Researcher: A glutamate on one of the target's helices meets both an isoleucine and an arginine of the starting antibody. The target is a PqqD family protein from Zetaproteobacteria.

Its sequence is: MSETFEIIVPEYPKRVDRLVCEELEEMGSYVYIHEDNGTTVTLNPTASAVFDMCDGEHRAEDMAGLIAETLGVEHAVALRDVNDVLAELSGFGFFQN

The starting Fv is: VH: EVQLQQSGPELVKPGASVKVSCKASGYTFTDFIIYWVKQNHGESLEWIAYISSYNDRIFYNQKFQGKATVTLDKSSSTAFMHLNSLTSEDSAVYYCARIKKYFFFWGQGTLVTVSA VL: QAVVTQESALTTSPGETVTLTCRSSTGAKASLGFANWVQEKPDHLFSGLIGVANFRAPGVPARFSGSLTGDKAVLTITGAQTEDEAIYFCALIYSGRLVFGGGTKLTVL

Folding the sequences together gives this model.
Amino acid sequence: MSETFEIIVPEYPKRVDRLVCEELEEMGSYVYIHEDNGTTVTLNPTASAVFDMCDGEHRAEDMAGLIAETLGVEHAVALRDVNDVLAELSGFGFFQN
Amino acid sequence: EVQLQQSGPELVKPGASVKVSCKASGYTFTDFIIYWVKQNHGESLEWIAYISSYNDRIFYNQKFQGKATVTLDKSSSTAFMHLNSLTSEDSAVYYCARIKKYFFFWGQGTLVTVSA
Amino acid sequence: QAVVTQESALTTSPGETVTLTCRSSTGAKASLGFANWVQEKPDHLFSGLIGVANFRAPGVPARFSGSLTGDKAVLTITGAQTEDEAIYFCALIYSGRLVFGGGTKLTVL
């Protein structure tokens, strides 16, 4: 018997309220800690920006647009990367919705 | 290179409305975000809104909700900002700007003067 | 909402190195590692100087350089010139939203 589980990402992801962010300057990365359950994730600068935009008012397409324009990458590439980041964050329980 | 050409200066009376245009050239209008910025008399800058080409999605600074309305005409590669119910506090230079590949590209500005 | 602060005014002399600072008052990091420096000369002439990852905009002299670490951006002018007298704004992105500092008036005497 095989089961397939898909990670559900909210259309307008919203970060959990009790979150701590620490910058790891030497590694160029950011550590986020979910204070309610102790879950920790380390994100590179682009993934951190995606998470920062998770304010309940941005869809993945909106985040990808800002990233694509700012960094000069193709929107489709940005969207794939945004969706990967959102799926990871959702799977770790970092969204309240 | 990206160029943003804004409409000319406006001199209007209190209570009137104005519509500022911002025409993009040098690129196709397929992927864009246009920011609108107000430069106050004290030379401070305030972000008003941005409009994204995806489903004409718009994000406003809460301070400007109800005052400003931004729209996009993709066929003419032109973004618009409509300012309503003008008062002397709305007298300012208004800019459109675009982030493209690391940098802001600025329009030349549109002076709006509200005279009693 | 994040508040971005800059020195209100600085004075330097031709040939000197000057640094301008831009910082979030809340300590919040800027999204995308983004600090953009913009020069305003008389008659509202806005020119982009420094963008993401400290890239200089095309045509900007090499004496302009930038750095960004989390909540702090620095613009350095190495060997200031009289034509560098201007107002310098920084812009930071927080949650997809653009926040400007108050601007630094640089006087070159």
């Amino acid at each position: 018997m095989s089961e397939t589980f898909e990670i559900i990402v909210p259309e307008y992801p919203k970060r959990v309220d009790r979150l701590v962010c620490e910058e790891l300057e030497e590694m160029g990365s950011y550590v986020y800690i979910h204070e309610d359950n102790g879950t920790t994730v380390t994100l590179n600068p682009t993934a951190s920006a995606v998470f920062d935009m998770c304010d309940g008012e941005h869809r993945a397409e909106d985040m990808a647009g800002l990233i694509a324009e700012t960094l000069g990458v193709e929107h489709a590439v940005a969207l794939r990367d945004v969706n990967d980041v959102l799926a990871e964050l959702s799977g770790f329980g970092f969204f309240q919705n | 290179e990206v160029q943003l050409q804004q409409s000319g200066p406006e001199l209007v009376k209190p209570g009137a409305s104005v519509k500022v245009s911002c025409k993009a050239s040098g690129y196709t209008f397929t992927d864009f975000i246009i920011y609108w910025v107000k430069q106050n008399h004290g030379e401070s800058l305030e972000w008003i809104a941005y409009i994204s080409s995806y489903n004409d999605r718009i994000f406003y600074n809460q301070k400007f909700q109800g005052k400003a309305t931004v729209t996009l005409d993709k066929s003419s590669s032109t973004a618009f900002m409509h300012l309503n119910s003008l008062t002397s506090e709305d007298s300012a230079v208004y800019y459109c700007a675009r982030i493209k590949k690391y940098f802001f590209f600025w329009g030349q500005g549109t002076l709006v003067t509200v005279s009693a | 909402q994040a508040v971005v602060t800059q020195e209100s005014a600085l004075t330097t002399s031709p040939g000197e190195t000057v640094t301008l600072t831009c910082r979030s008052s809340t300590g919040a990091k800027a999204s995308l590692g983004f600090a953009n420096w913009v020069q305003e000369k008389p008659d509202h002439l806005f020119s982009g100087l420094i963008g993401v990852a400290n890239f200089r905009a095309p045509g900007v002299p090499a004496r302009f350089s930038g750095s960004l670490t989390g909540d702090k951006a620095v613009l350095t002018i190495t060997g200031a010139q009289t034509e560098d007298e201007a107002i310098y704004f920084c812009a930071l992105i927080y949650s997809g939203r653009l926040v400007f500092g108050g601007g630094t008036k640089l006087t070159v005497l």

Modeller: All structures and outcomes here are computed, with each model judged at its interface, and none is measured. Numbering is sequential along each chain. HC and LC mark the antibody's heavy and light chains, and unmarked residues are the target's.

Researcher: What does HC K100R do? The lysine only grazes that glutamate, Glu69.

Modeller: The calculation favors it, so it becomes the incumbent. Arginine also just grazes Glu69, leaving the gain unexplained, though its broad charged tip may suit an acidic neighbor.

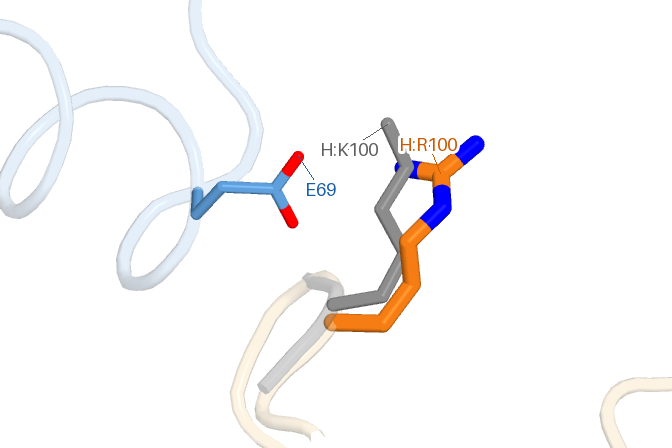
HC K100R beside Glu69, with the old side chain gray, the new one orange and the target blue. Here and below, any dashes link polar atoms that lie close in one sampled model; the text goes by what most predictions agree on, which may be fewer bonds.

Researcher: And HC Y35K, where the tyrosine brushes Leu66?

Modeller: The prediction is about level, and the incumbent stays. Lysine brushes Leu66 too, while LC Tyr94 loses its packing on Asp52.

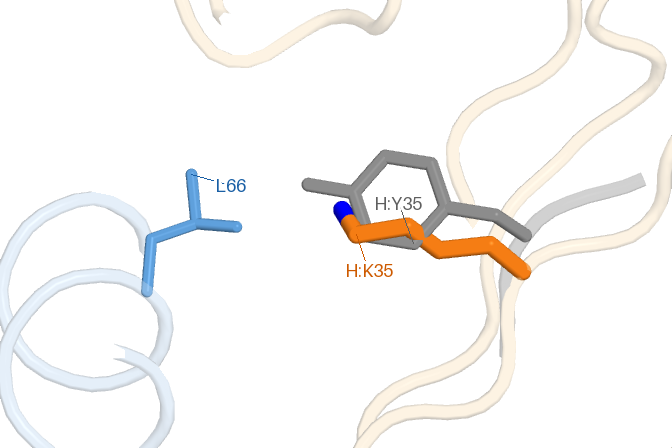
HC Y35K near Leu66.

Researcher: Take HC Y102P with LC A30P/S95T. HC Tyr102 bonds backbone to backbone with Thr70 and rests on Leu71, LC Ala30 lies against Tyr30, and LC Ser95 hydrogen-bonds to Asp52.

Modeller: That variant is predicted to bind worse. Neither proline holds a contact, the threonine packs on Met53 instead, and HC Lys101 loses Glu69 and Gly72. Proline lacks an amide hydrogen and restricts the backbone, so it may disrupt this pairing, but the mutations aren't separated.

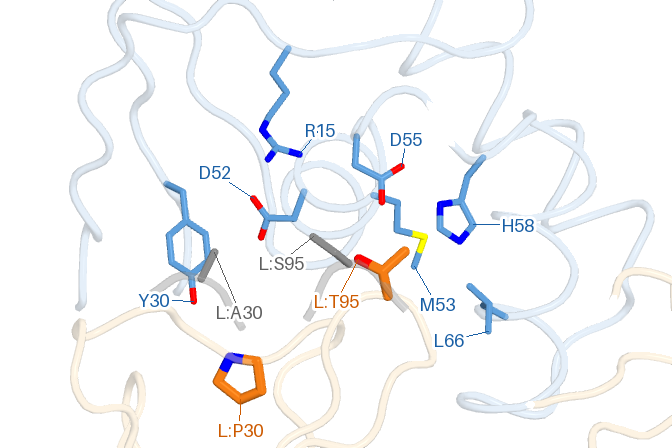
LC A30P/S95T amid Tyr30, Asp52 and Met53.

Researcher: What about HC Y54H/Y102N with LC F34Y? HC Tyr54 covers Gly65, Glu69 and His75 and hydrogen-bonds to Glu69. HC Tyr102 holds Thr70 and Leu71, and LC Phe34 meets Pro45, Ala49 and Thr70.

Modeller: It is strongly disfavored by the calculation. Histidine retains only His75, asparagine keeps the backbone bond but loses Leu71, and the LC tyrosine trades Pro45 for Leu71. Reduced aromatic coverage is a plausible combined cost.

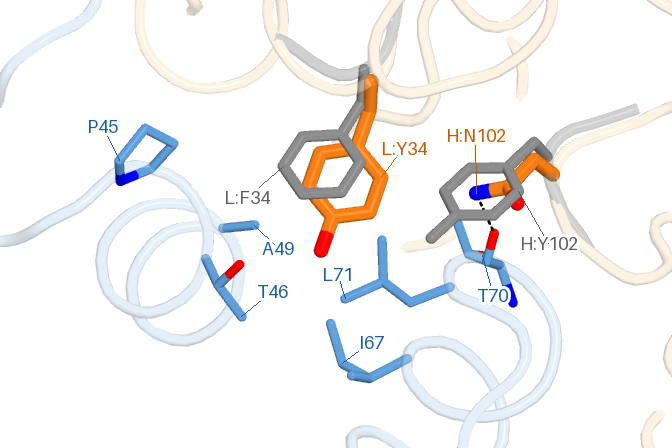
LC F34Y and HC Y102N around Pro45, Ala49, Thr70 and Leu71.

Researcher: HC Phe59 sits against His58 and Asp62. How does F59N fare?

Modeller: Predicted binding is far worse, and the model finds no reliable arrangement. A small amide probably cannot replace the broad ring against the histidine.

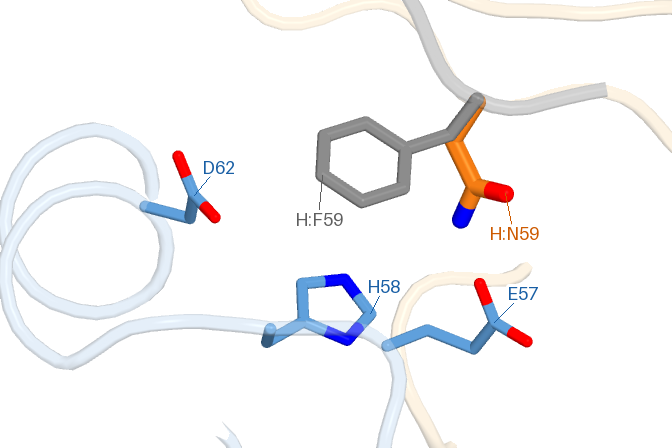
HC F59N overlaid on the earlier pose, near His58 and Asp62.

Researcher: HC K101Y? The lysine has a backbone bond to Glu69 and leans on Gly72.

Modeller: The calculation disfavors it. Tyrosine preserves both interactions, while the backbone of LC Ser95 loses its bond to Asp52. The local contacts offer no clear reason.

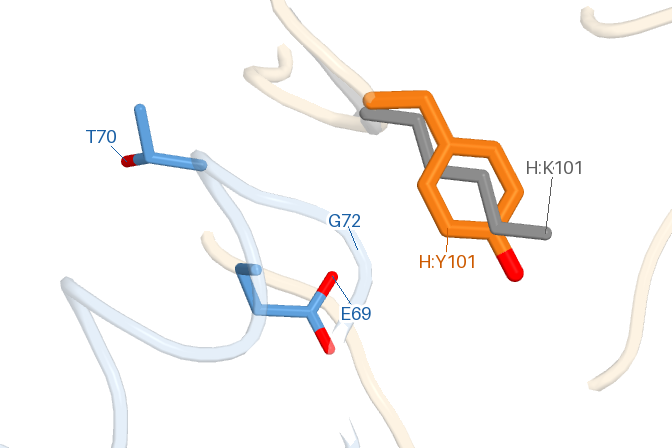
HC K101Y beside Glu69, Thr70 and Gly72.

Researcher: HC Ile99 nestles against Thr70. What happens with I99R?

Modeller: It is predicted to bind far worse, with no dependable placement. Despite the nearby Glu69, this spot seems to prefer a compact nonpolar group to a long charged one.

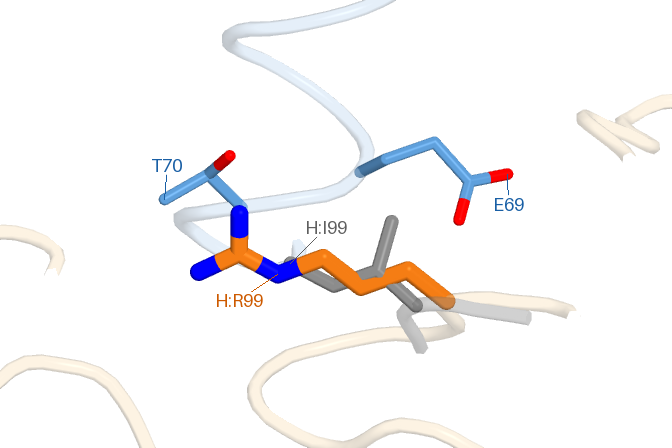
HC I99R near Glu69 and Thr70.

Researcher: Consider HC F29Y/Y54W with LC I93R. HC Phe29 has no lasting contact, HC Tyr54 spans Gly65, Glu69 and His75, and LC Ile93 skims Asp52, Leu66 and Thr70.

Modeller: The calculation strongly disfavors the set, and the pose is uncertain. Every side chain grows, so crowding is possible, but no single mutation can be blamed.

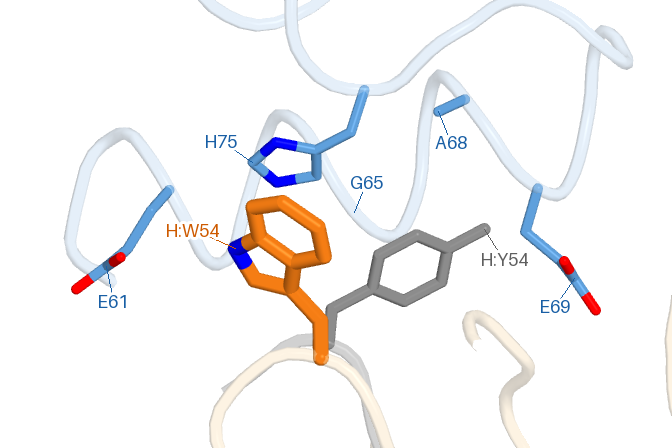
HC Y54W by Gly65, Ala68, Glu69 and His75.

Researcher: And HC I33H/Y35M with LC A30Y? HC Ile33 packs against Leu66 and Glu69, HC Tyr35 brushes Leu66, and LC Ala30 touches Tyr30.

Modeller: Binding is predicted to be much worse, without a trustworthy pose. Polar histidine may fit poorly against Leu66, or the tyrosine may crowd Tyr30. This variant cannot tell us which.

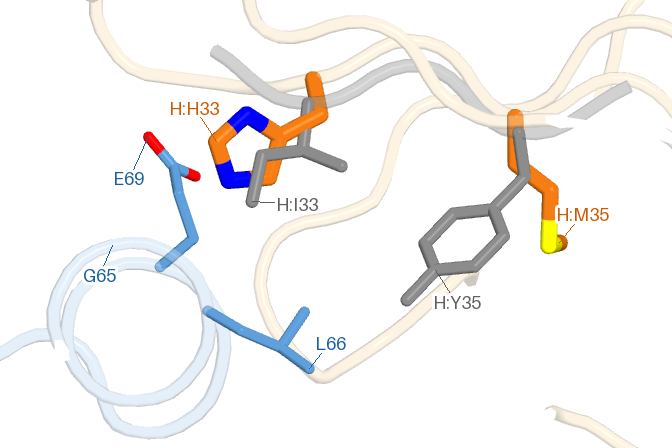
HC I33H/Y35M overlaid on the earlier pose, by Gly65, Leu66 and Glu69.

Researcher: LC Gly33 makes no regular contact. What does G33N do?

Modeller: It is predicted to bind better and is carried forward. Asparagine hydrogen-bonds to Tyr30 and packs against Pro45, apparently reaching surface that glycine leaves unused.

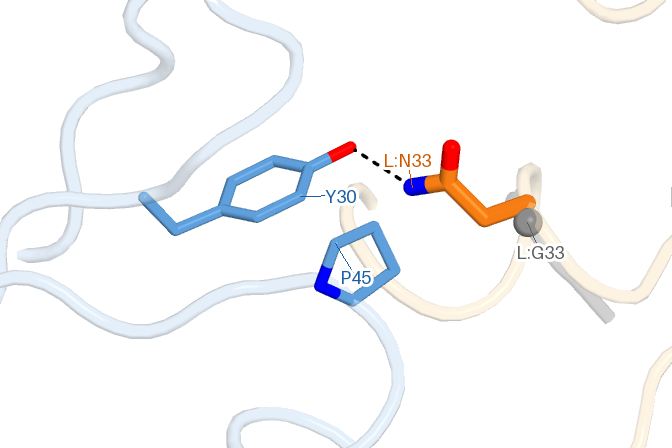
LC G33N with Tyr30 and Pro45.

Researcher: How about LC Y94D, where the ring rests on Asp52?

Modeller: That is disfavored by the calculation. It puts a negative charge beside Asp52, and repulsion plus lost packing probably outweighs a salt bridge gained between LC Arg97 and Glu57.

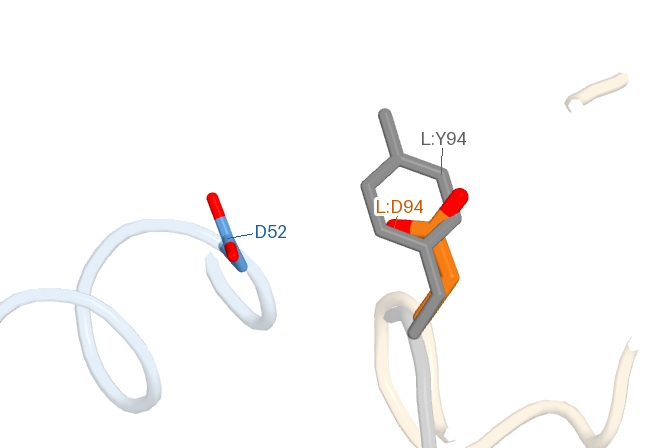
LC Y94D next to Asp52.

Researcher: Take HC F29S/K101S/F103N. Neither phenylalanine steadily touches the target, and the lysine has its Glu69 backbone bond and Gly72 contact.

Modeller: The calculation favors this variant, making it the incumbent. HC Ser101 gives up Gly72 but bonds backbone to backbone with both Glu69 and Thr70, while the other new residues stay off the target. A small side chain may let the loop settle closer, though the credit belongs to the set.

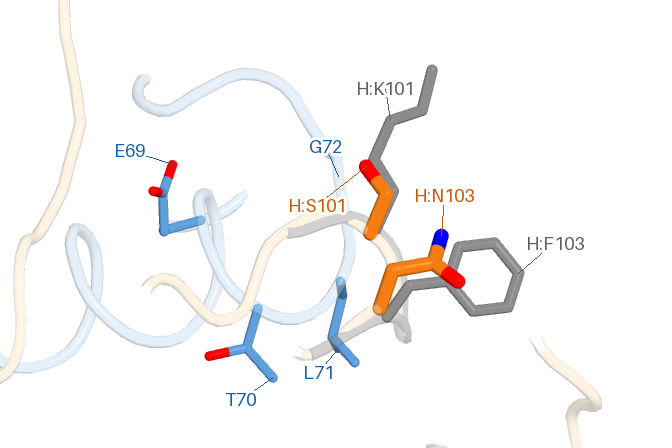
HC K101S/F103N near Glu69, Thr70, Leu71 and Gly72.

Researcher: LC Ser31 just reaches Asp52. What of S31N?

Modeller: The prediction is essentially unchanged, so serine stays. Asparagine gains a hydrogen bond to Asp52, which may merely replace bonds to water.

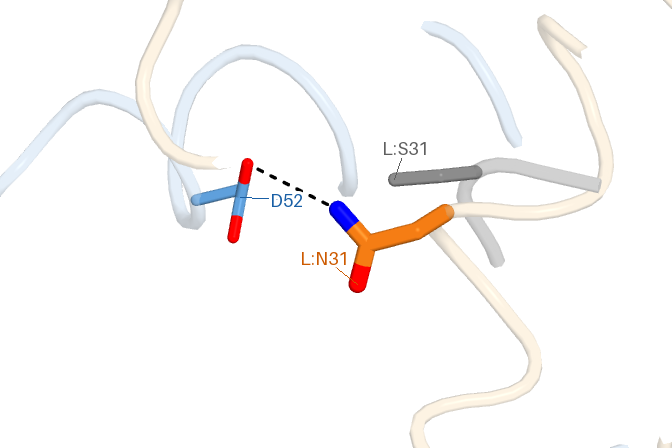
LC S31N beside Asp52.

Researcher: What about HC F59N with LC F34I/Y94E? These rings lie on His58 and Asp62, on Pro45 and Ala49, and on Asp52, respectively.

Modeller: It is predicted to bind far worse. The asparagine and glutamate only skim His58 and Asp52, and the isoleucine loses contact. LC Asn33 also leaves Tyr30 and Pro45 for Asp52. Lost ring packing is the likely cause, and HC F59N is heavily disfavored even alone.

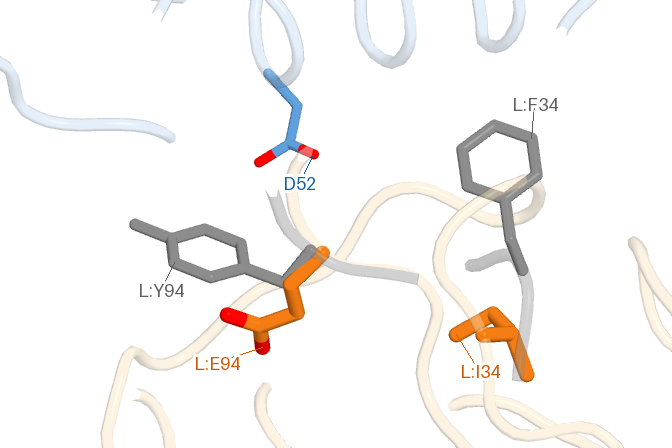
LC F34I/Y94E near Asp52, with the old binder overlaid on the new pose.

Researcher: And LC G96D? The glycine lightly touches Met53, His58 and Leu66.

Modeller: The calculation disfavors it. Aspartate packs against His58 and hydrogen-bonds to it, and HC Asn55 and HC Arg57 gain contacts, but HC Tyr50 loses Leu66 and HC Tyr54 loses Ala68. A charge in this partly nonpolar spot may shift the heavy chain's seating.

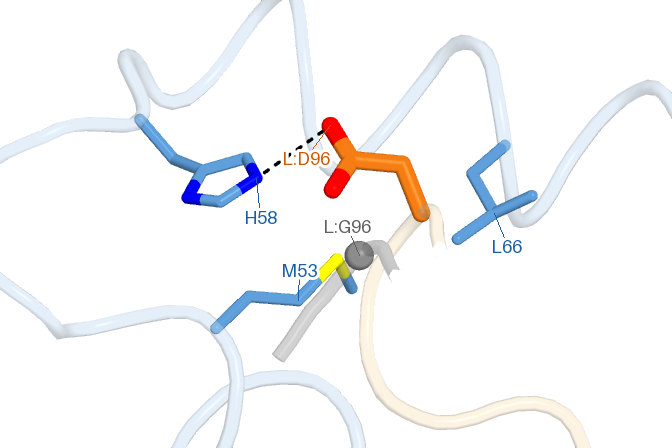
LC G96D among Met53, His58 and Leu66.

Researcher: Which design comes out best overall?

Modeller: The one carrying HC F29S/K100R/K101S/F103N and LC G33N. It is predicted to bind far better than the start, with a confidently modelled interface.

Its sequence is: VH: EVQLQQSGPELVKPGASVKVSCKASGYTSTDFIIYWVKQNHGESLEWIAYISSYNDRIFYNQKFQGKATVTLDKSSSTAFMHLNSLTSEDSAVYYCARIRSYNFFWGQGTLVTVSA VL: QAVVTQESALTTSPGETVTLTCRSSTGAKASLNFANWVQEKPDHLFSGLIGVANFRAPGVPARFSGSLTGDKAVLTITGAQTEDEAIYFCALIYSGRLVFGGGTKLTVL

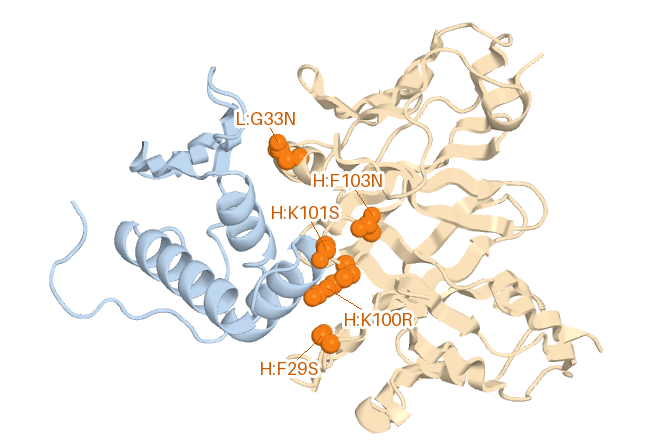
The final complex, with the target pale blue, the binder pale orange and the changed side chains as orange spheres.

Researcher: What does this target want from a binder?

Modeller: The predictions favor positive partners for its acids. In the best design, HC Arg98 and HC Arg100 form salt bridges with Glu69, HC Arg57 with Asp62, and LC Arg97 with Asp55. HC Ser101 and HC Tyr102 pair with the backbone at Glu69 and Thr70.

They also favor keeping rings at HC Tyr54 along the helix, HC Phe59 on His58, LC Phe34 on Pro45 and Ala49, and LC Tyr94 on Asp52. Nonpolar HC Ile33 covers Leu66, and the small amide of LC Asn33 reaches Tyr30.

They argue against acids at LC positions 94 and 96, arginine at HC 99, tyrosine at HC 101 and, less certainly, proline in the contact loops. An added hydrogen bond does not by itself improve predicted binding.